# Fitting a minibinder to a GGDEF domain-containing protein

We began with a 63-residue minibinder and its target, a GGDEF domain-containing protein from Alphaproteobacteria.

Target sequence: MTHVLAHMEGLTTPSLIVLHLVNADDIRRRLGRNALDGVLIHVSSVIDTILEPTDVAGSLGGNDFGLIQLVSDLTLAQNKAKDLVQAIAAAPFQWQGKITPLETMAGVATLATTETPEAALIAADKDLISGPGFISGEDETP

Starting binder: MDVKEEAVEFMLEIFEVRFERESGKPPERYSFRVREEGDHEFYEFYFEVDGEEHEFFIFRKKQ

Modelled complex:
């Protein structure tokens, strides 16, 4: 019996982290598109500092990034997401000599080998929306 | 297909689902380039929707 429990504790699963840049629209409006492009490059470099050899990252559009960890679990994914948000907040981004604050949020989902990409994205988005600091339903219109 | 390519394909599928959700159309034509730079691999994807070209990228550590 004890060996079975130890075996189950060793199970891992891939995870998805979705990272959202909360103040992207503010940066674009106040500093312009070139500054936002610089922010996206900067965020990519911060993600790179915490990549494991089997991790994959990418730009998802809409001021969001994705990170897939092949060897993970829910706890590992949540900790990585928290570390990433903190690392971005602590890494100075400068534009034309001025510090530009960055605000990000993250949501996570674990992936079974049979789970679909759509289900993973839905779960990660729900986790992101339910987290502290999310602001939805802005009444701005074009 | 090895383990690292499986993760890249999954990320591509995540992008495709998200893109269709936001734009209302799936990406139609794909080409991609694998480029190595230092310790990293970059997968640069190019696709079209309604004759407009789009690009996104995926990156990982080279092994």
């Amino acid at each position: 019996m004890t060996h079975v429990l130890a075996h189950m504790e060793g199970l891992t699963t891939p995870s998805l982290i979705v990272l959202h840049l909360v103040n992207a629209d503010d940066i674009r409006r106040r500093l312009g598109r070139n500054a936002l492009d610089g922010v996206l490059i900067h965020v990519s470099s911060v993600i790179d500092t915490i990549l494991e050899p089997t991790d994959v990252a990418g730009s998802l559009g809409g001021n969001d990034f994705g990170l897939i960890q092949l060897v993970s679990d829910l706890t590992l994914a949540q900790n990585k997401a928290k570390d990433l948000v903190q690392a971005i907040a602590a890494a100075p981004f400068q534009w034309q000599g001025k510090i530009t604050p960055l605000e990000t949020m993250a949501g996570v989902a674990t992936l079974a080998t049979t789970e679909t990409p759509e289900a993973a994205l839905i779960a990660a988005d729900k986790d992101l929306i339910s987290g502290p600091g999310f602001i939805s339903g802005e009444d701005e219109t074009p | 297909m090895d383990v690292k390519e499986e993760a890249v394909e999954f990320m591509l599928e995540i992008f495709e689902v998200r893109f269709e959700r936001e734009s209302g159309k799936p990406p139609e034509r794909y080409s991609f380039r694998v480029r190595e730079e230092g310790d990293h691999e970059f997968y640069e994807f190019y696709f079209e929707v309604d004759g407009e070209e789009h690009e996104f990228f995926i990156f990982r550590k080279k092994q």

The binder sat on the target in two ways. Its first helix laid F10, M11 and I14 across a hydrophobic surface that included target V56, L60, I68, P117 and L121, while binder R18 formed a salt bridge with target D64. Alongside, its third strand made backbone hydrogen bonds with target A57 and S59, and binder F59 rested against target S44, I47, D48 and L51.

Every structure and effect we will look at is a model's prediction, untested by experiment. Each variant was built on the current lead, the best design up to that point, and its mutations were kept only if it ranked higher.

## 1. F10M+I14F+V17I+F59V

The predicted binding call for F10M+I14F+V17I+F59V was a loss. On the helix, F14 and I17 reached more of the target, although M10 let go of target P117. On the strand, V59 kept its backbone bond but gave up all the phenylalanine's packing. That vacated patch was a plausible cause, though four simultaneous mutations left the blame uncertain.

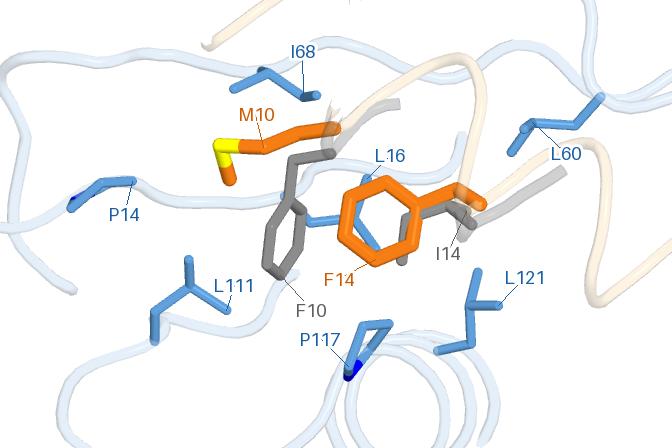
Binder mutations I14F and F10M near target L16, I68, L111 and P117, with old side chains in gray, new ones in orange and target residues in blue. Here and below, any dashes link polar atoms that lie close in one sampled model; the text goes by what most predictions agree on, which may be fewer bonds.

## 2. I14M+V17Y

The I14M+V17Y variant paralleled the current lead in predicted binding. The flexible M14 added target L16 and I68, and Y17 added target L121. Meanwhile, binder R18 lost its hydrogen bond to the target L60 backbone and gained a salt bridge with target D125. The contacts had shifted without a net benefit.

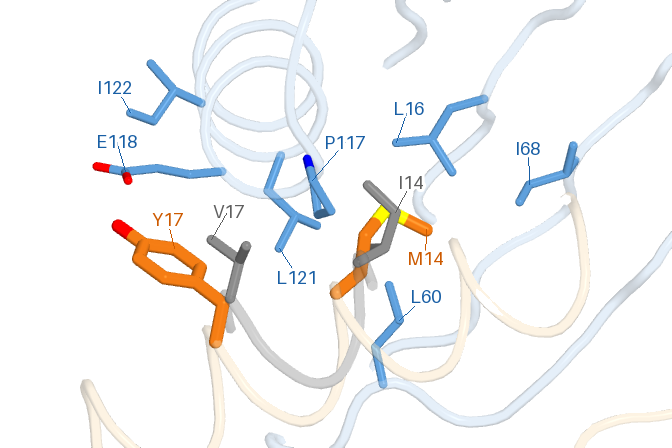
I14M and V17Y beside target L16, I68, E118 and L121.

## 3. F10M+R18Q

Introducing F10M+R18Q left predicted binding intact. M10 exchanged target P117 for P14 and L70, staying on hydrophobic ground. Q18 replaced the salt bridge to target D64 with a hydrogen bond, which suggested that a neutral polar partner could also serve that aspartate.

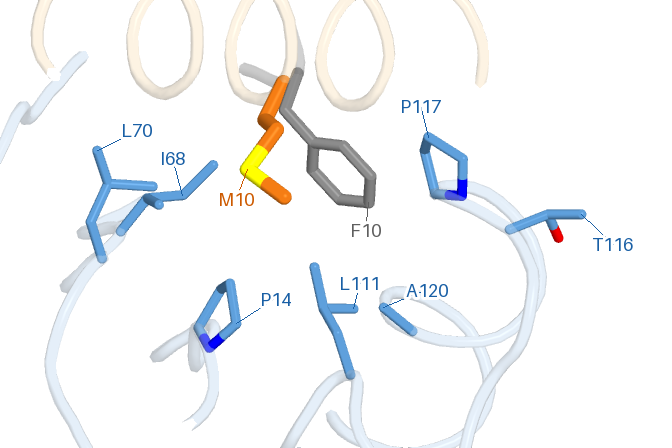
F10M among target P14, I68, L70, L111 and P117.

## 4. K4Q+M11L+D39N+F56M

For K4Q+M11L+D39N+F56M, the computed verdict on binding was no change. L11 retained the methionine's contacts apart from target L67, and M56 settled against target S59. Q4 only grazed the target, while loop position 39 had no lasting contact as either residue.

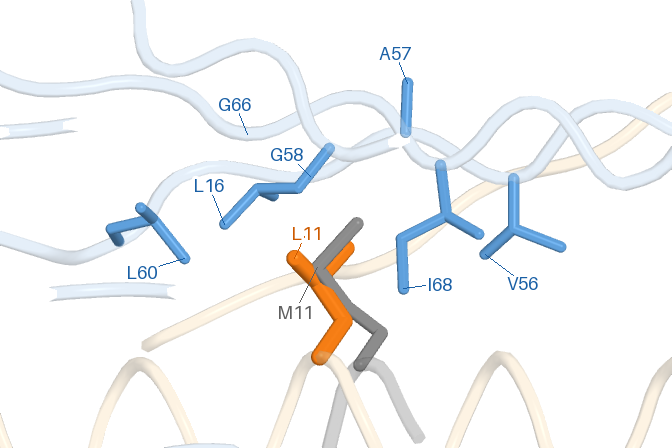
M11L facing target V56, A57, G66 and I68.

## 5. I14R+R60K

The I14R+R60K variant fell far below the current lead in predicted binding. No reliable bound arrangement emerged, so there were no new contacts to inspect. Binder I14 had nestled among target L60, P117 and L121, and burying a charge there would be costly. That made I14R the likelier culprit, though R60K, which altered a contact with target V56, could not be excluded.

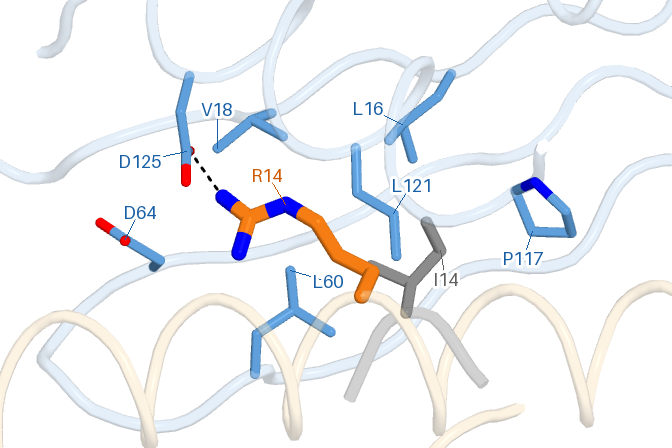
I14R with target L16, L60, P117 and L121.

## 6. M11L+R60F

Introducing M11L+R60F left modelled binding about where it was. L11 sat much as before, and F60 took over the arginine's packing against target V56, so a charge seemed dispensable at that position. Binder K4 gained a hydrogen bond to the target P53 backbone, while binder A7 and V8 lost some packing.

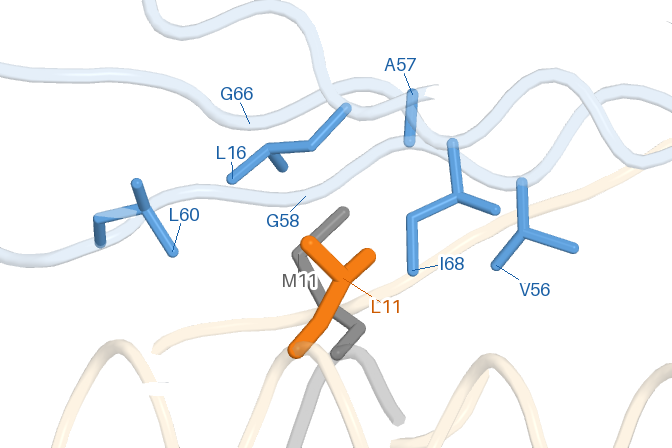
M11L beside target V56, A57, G58 and I68.

## 7. V3N+A7T+F10L+F59L

The predicted binding call for V3N+A7T+F10L+F59L was no change. N3 lost target L70, T7 traded L70 for I68, and L10 preserved the phenylalanine's partners. L59 kept its backbone bond but packed only against target D48. A smaller side chain at 59 was therefore tolerable, at least in this company.

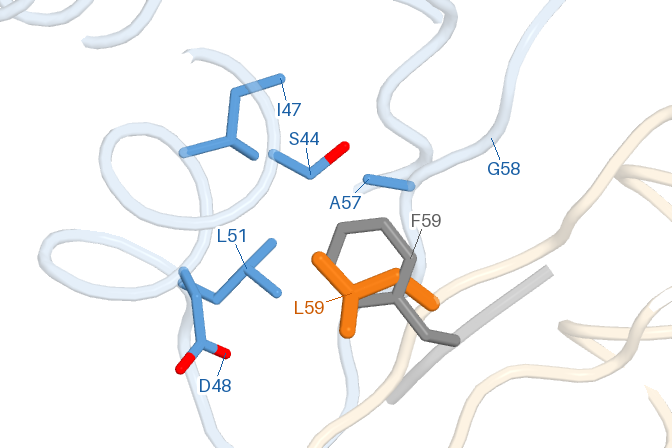
F59L near target S44, I47, D48, L51 and A57.

## 8. M11L+F57L

The M11L+F57L variant outperformed the current lead in predicted binding. L11 again covered target V56, A57, G66 and I68. L57 only brushed the target strand, but its neighbour, binder F56, now packed against target G58 and S59, and binder I14 reached target L16.

Since M11L had appeared twice without a gain, F57L or the pairing may have mattered, perhaps by letting the strands settle differently. Both mutations were carried forward in the new lead.

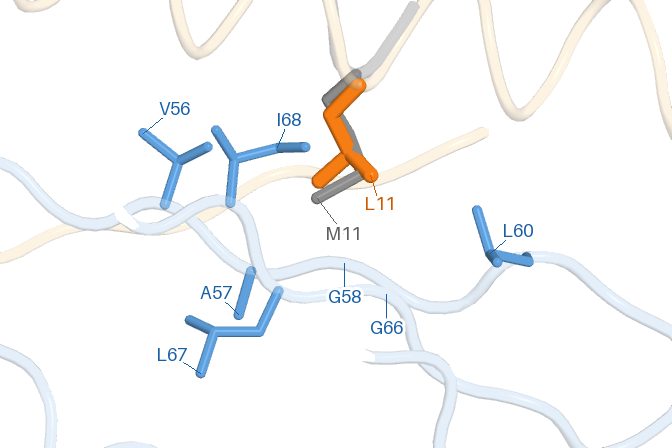
M11L against target V56, A57, G66, L67 and I68.

## 9. E41L+F56M

Introducing E41L+F56M raised predicted binding. Position 41, on the second strand, had no lasting target contact before or after, and M56 merely skimmed target S59 where the phenylalanine had covered G58, S59 and L60. These contacts did not explain the gain. The helix may have seated better, since binder K4, V8 and L11 picked up target T54, V56 and L60, respectively. This variant became the current lead.

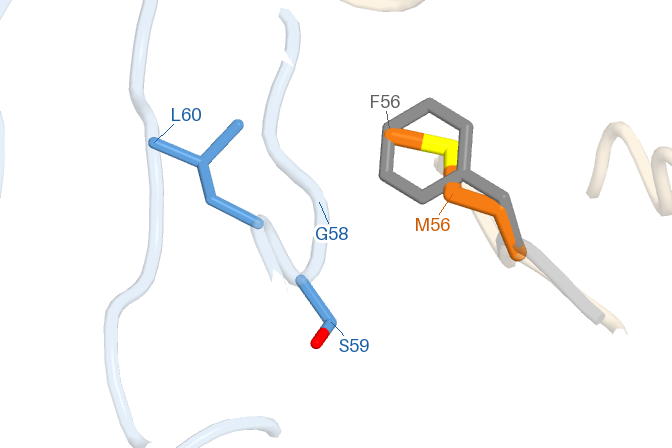
F56M alongside target G58, S59 and L60.

## 10. V8I+E13D+R18I+E22Q

For V8I+E13D+R18I+E22Q, the computed verdict on binding was a loss. D13 still met target P117, I8 loosened its hold on target V56, and Q22 lost a marginal contact. The clearest change came at 18, where isoleucine could provide neither the salt bridge to target D64 nor the hydrogen bonds to the target L60 and G61 backbone. Unlike the earlier glutamine, it offered no polar substitute, which may have been the cost.

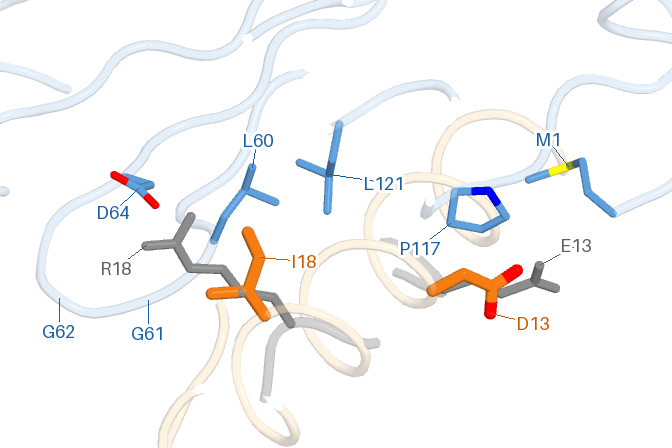
R18I and E13D with target L60, G61, D64, P117 and L121.

## 11. A7R+Q63K

The A7R+Q63K variant underperformed the current lead in predicted binding. R7 gained a hydrogen bond to the target T54 backbone, but brought a long, charged side chain among target V56, I68 and L70, probably a poor match. At the binder's tail, K63 stayed against target P53, while binder K61 lost that contact and binder K4 lost target T54.

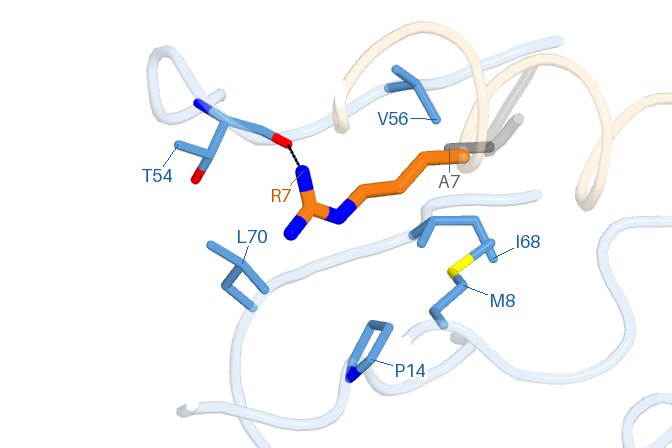
A7R near target T54, V56, I68 and L70.

## 12. F10W+R60I

Introducing F10W+R60I lowered predicted binding sharply. W10 kept the phenylalanine's partners and added target L5 and E115, and I60 still lay against target V56. Binder A7 and L11 lost target L70 and L60, respectively, hinting that the larger ring had displaced the helix. Still, the contacts did not account for so large a drop.

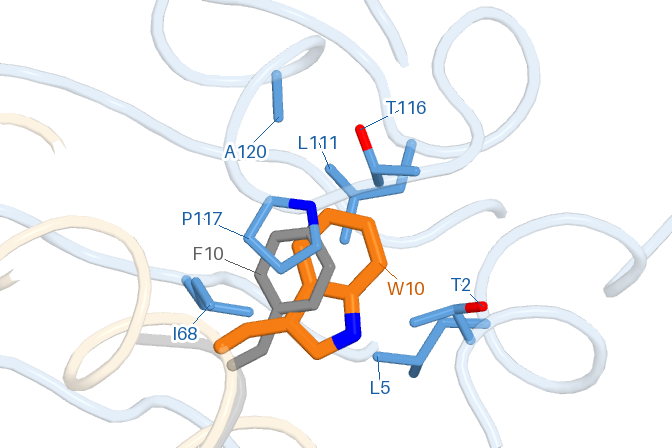
F10W among target L5, I68, L111, P117 and A120.

## 13. A7W+F59H

The predicted binding call for A7W+F59H was a loss. W7 left target V56 and reached toward P14, I68 and L111. H59 hydrogen-bonded to target D48 but no longer covered L51, and binder H40 lost its own bond to D48. The new histidine seemed to have replaced an existing polar contact while sacrificing hydrophobic packing, though the bulk at 7 could also have hurt.

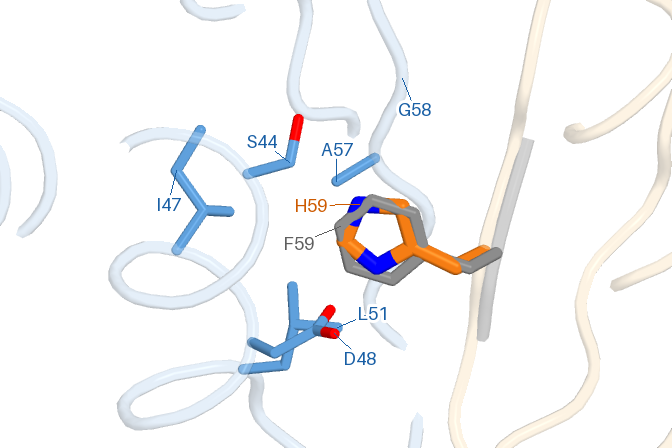
F59H beside target D48, L51 and A57.

## 14. V8I+I14L+R21M+H40Q

The V8I+I14L+R21M+H40Q variant trailed the current lead in predicted binding. L14 and Q40 preserved their predecessors' contacts. M21, however, lost the salt bridge to target E118, I8 again only grazed target V56, and binder R18 lost its bond to the target L60 backbone. Weaker polar anchoring at the far end of the helix was one possible explanation.

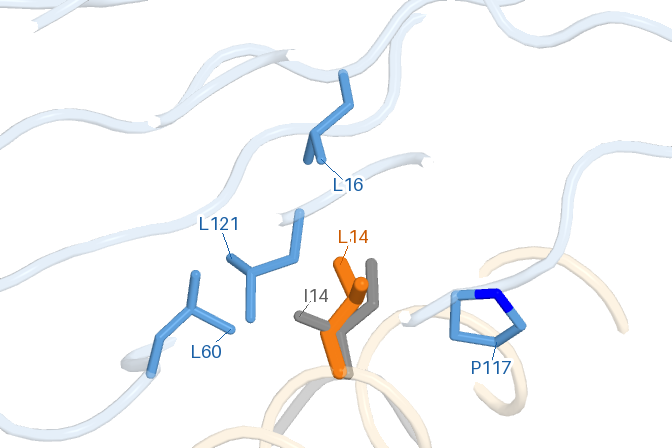
I14L among target L16, L60, P117 and L121.

## 15. A7Y+F10W+V17R+Q63F

Introducing A7Y+F10W+V17R+Q63F lowered modelled binding. Y7 added target P14 and I68, but W10 lost target T116 and A120, so two enlarged side chains a helical turn apart may have crowded each other. R17 lay against target E118 without forming a salt bridge, and F63 made only glancing contact with target P53.

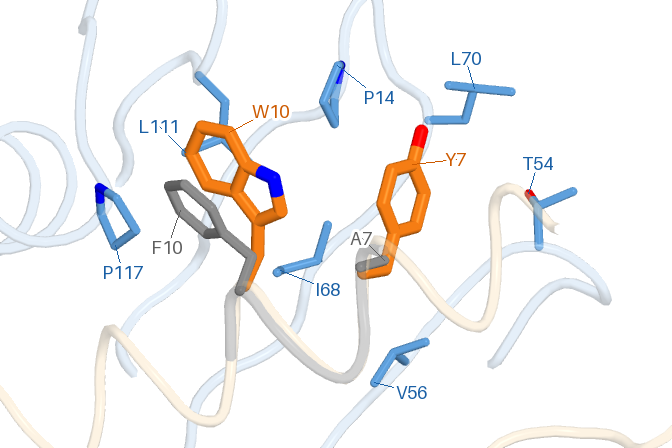
F10W and A7Y with target P14, V56, I68, L111 and P117.

## 16. F59L+R60I

For F59L+R60I, the computed verdict on binding was a large loss. L59 kept its backbone bond but shed its packing against target D48, L51 and A57, while I60 still touched target V56. F59L had been tolerated in an earlier background, whereas R60I had now featured in two steep drops. Suspicion therefore fell on I60, although it was never tested alone and its contacts offered no reason.

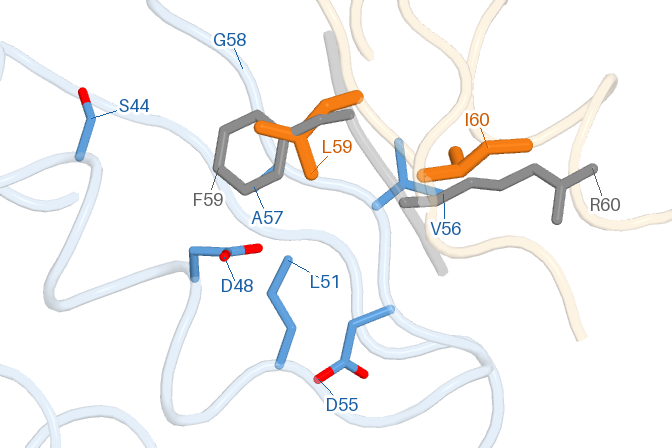
F59L and R60I near target D48, L51, V56 and A57.

## 17. L11F+L57F

The L11F+L57F variant matched the current lead in predicted binding. F11 spread onto target G58 and S59. The restored F57 packed against the same pair and kept the backbone pairing that L57 had by then formed with target S59. Binder I14, however, lost target L60. The rings fitted, but brought no net advantage.

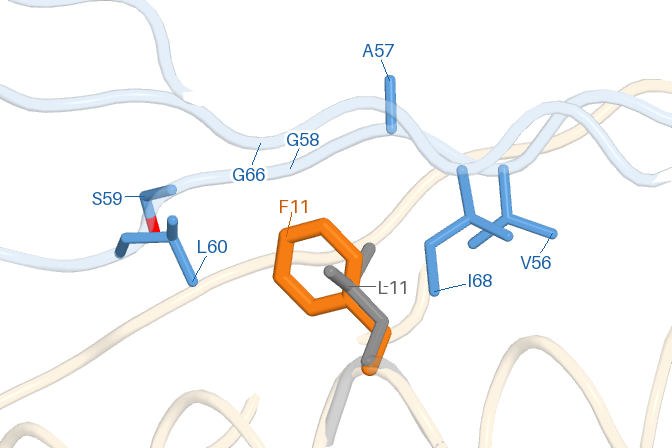
L11F over target V56, G58, S59, L60 and I68.

## 18. R18K+H40T+I58V+R60Y

Introducing R18K+H40T+I58V+R60Y raised predicted binding. K18 kept the salt bridge to target D64 and the bond to the target G61 backbone, lost the bond to L60, and added packing against L121. T40 preserved the hydrogen bond to target D48, V58 remained marginal, and Y60 covered target V56. Binder K4 also bonded to the target P53 backbone.

The main interactions had survived with different side chains, and no single mutation could be credited. All four were kept.

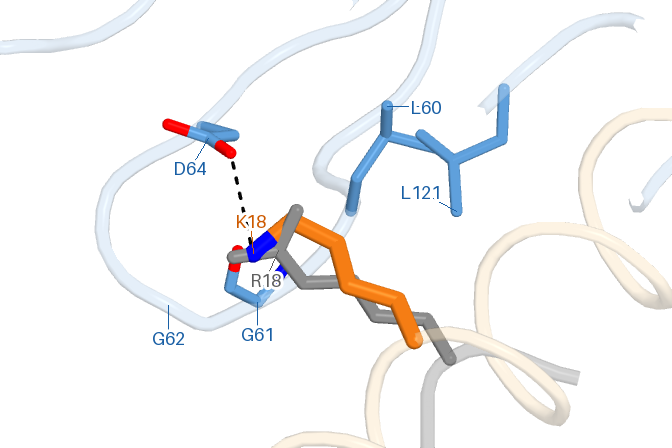
R18K with target L60, G61, D64 and L121.

## The resulting design

The best design overall came from variant 18 and carried M11L+R18K+H40T+E41L+F56M+F57L+I58V+R60Y. Its predicted binding was far better than that of the start, and its interface was modelled with confidence.

Final binder: MDVKEEAVEFLLEIFEVKFERESGKPPERYSFRVREEGDTLFYEFYFEVDGEEHEMLVFYKKQ

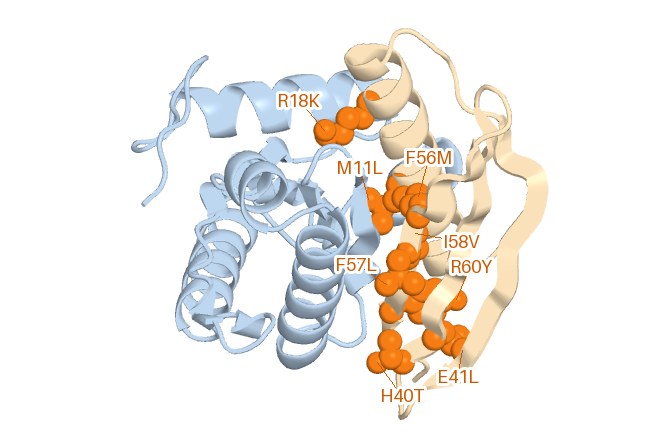
The whole final complex, with the target in pale blue, the binder in pale orange and side chains that differ from the start as orange spheres.

## What this target wants from a binder

Because mutations always came in groups, the preferences at each position were inferences. The predictions favored a hydrophobic helix face, with binder F10, L11 and I14 covering the surface around target V56, L60, I68 and P117. Methionine at any of these positions, leucine at 10 and phenylalanine at 11 were also tolerated. Position 7 fared best when small. Arginine or a large ring at 7, tryptophan at 10 and arginine at 14 appeared only in variants that lost ground.

At the acidic rim, the predictions favored lysine or arginine at binder 18 for target D64, with glutamine acceptable, and arginine at 21 for target E118 or D125. Variants with a hydrophobic residue at either position did worse. Target D48 was served by a hydrogen-bonding residue such as threonine at binder 40, joined in the final design by binder K61.

Along the strand, the predictions favored backbone pairing from binder 57 and 59 to target S59 and A57. Phenylalanine was the safest choice at 59, covering the patch around target D48 and L51. At binder 60, arginine or an aromatic ring suited target V56, and isoleucine was the residue to avoid. Throughout, extra bulk and extra contacts were no guarantee of better predicted binding.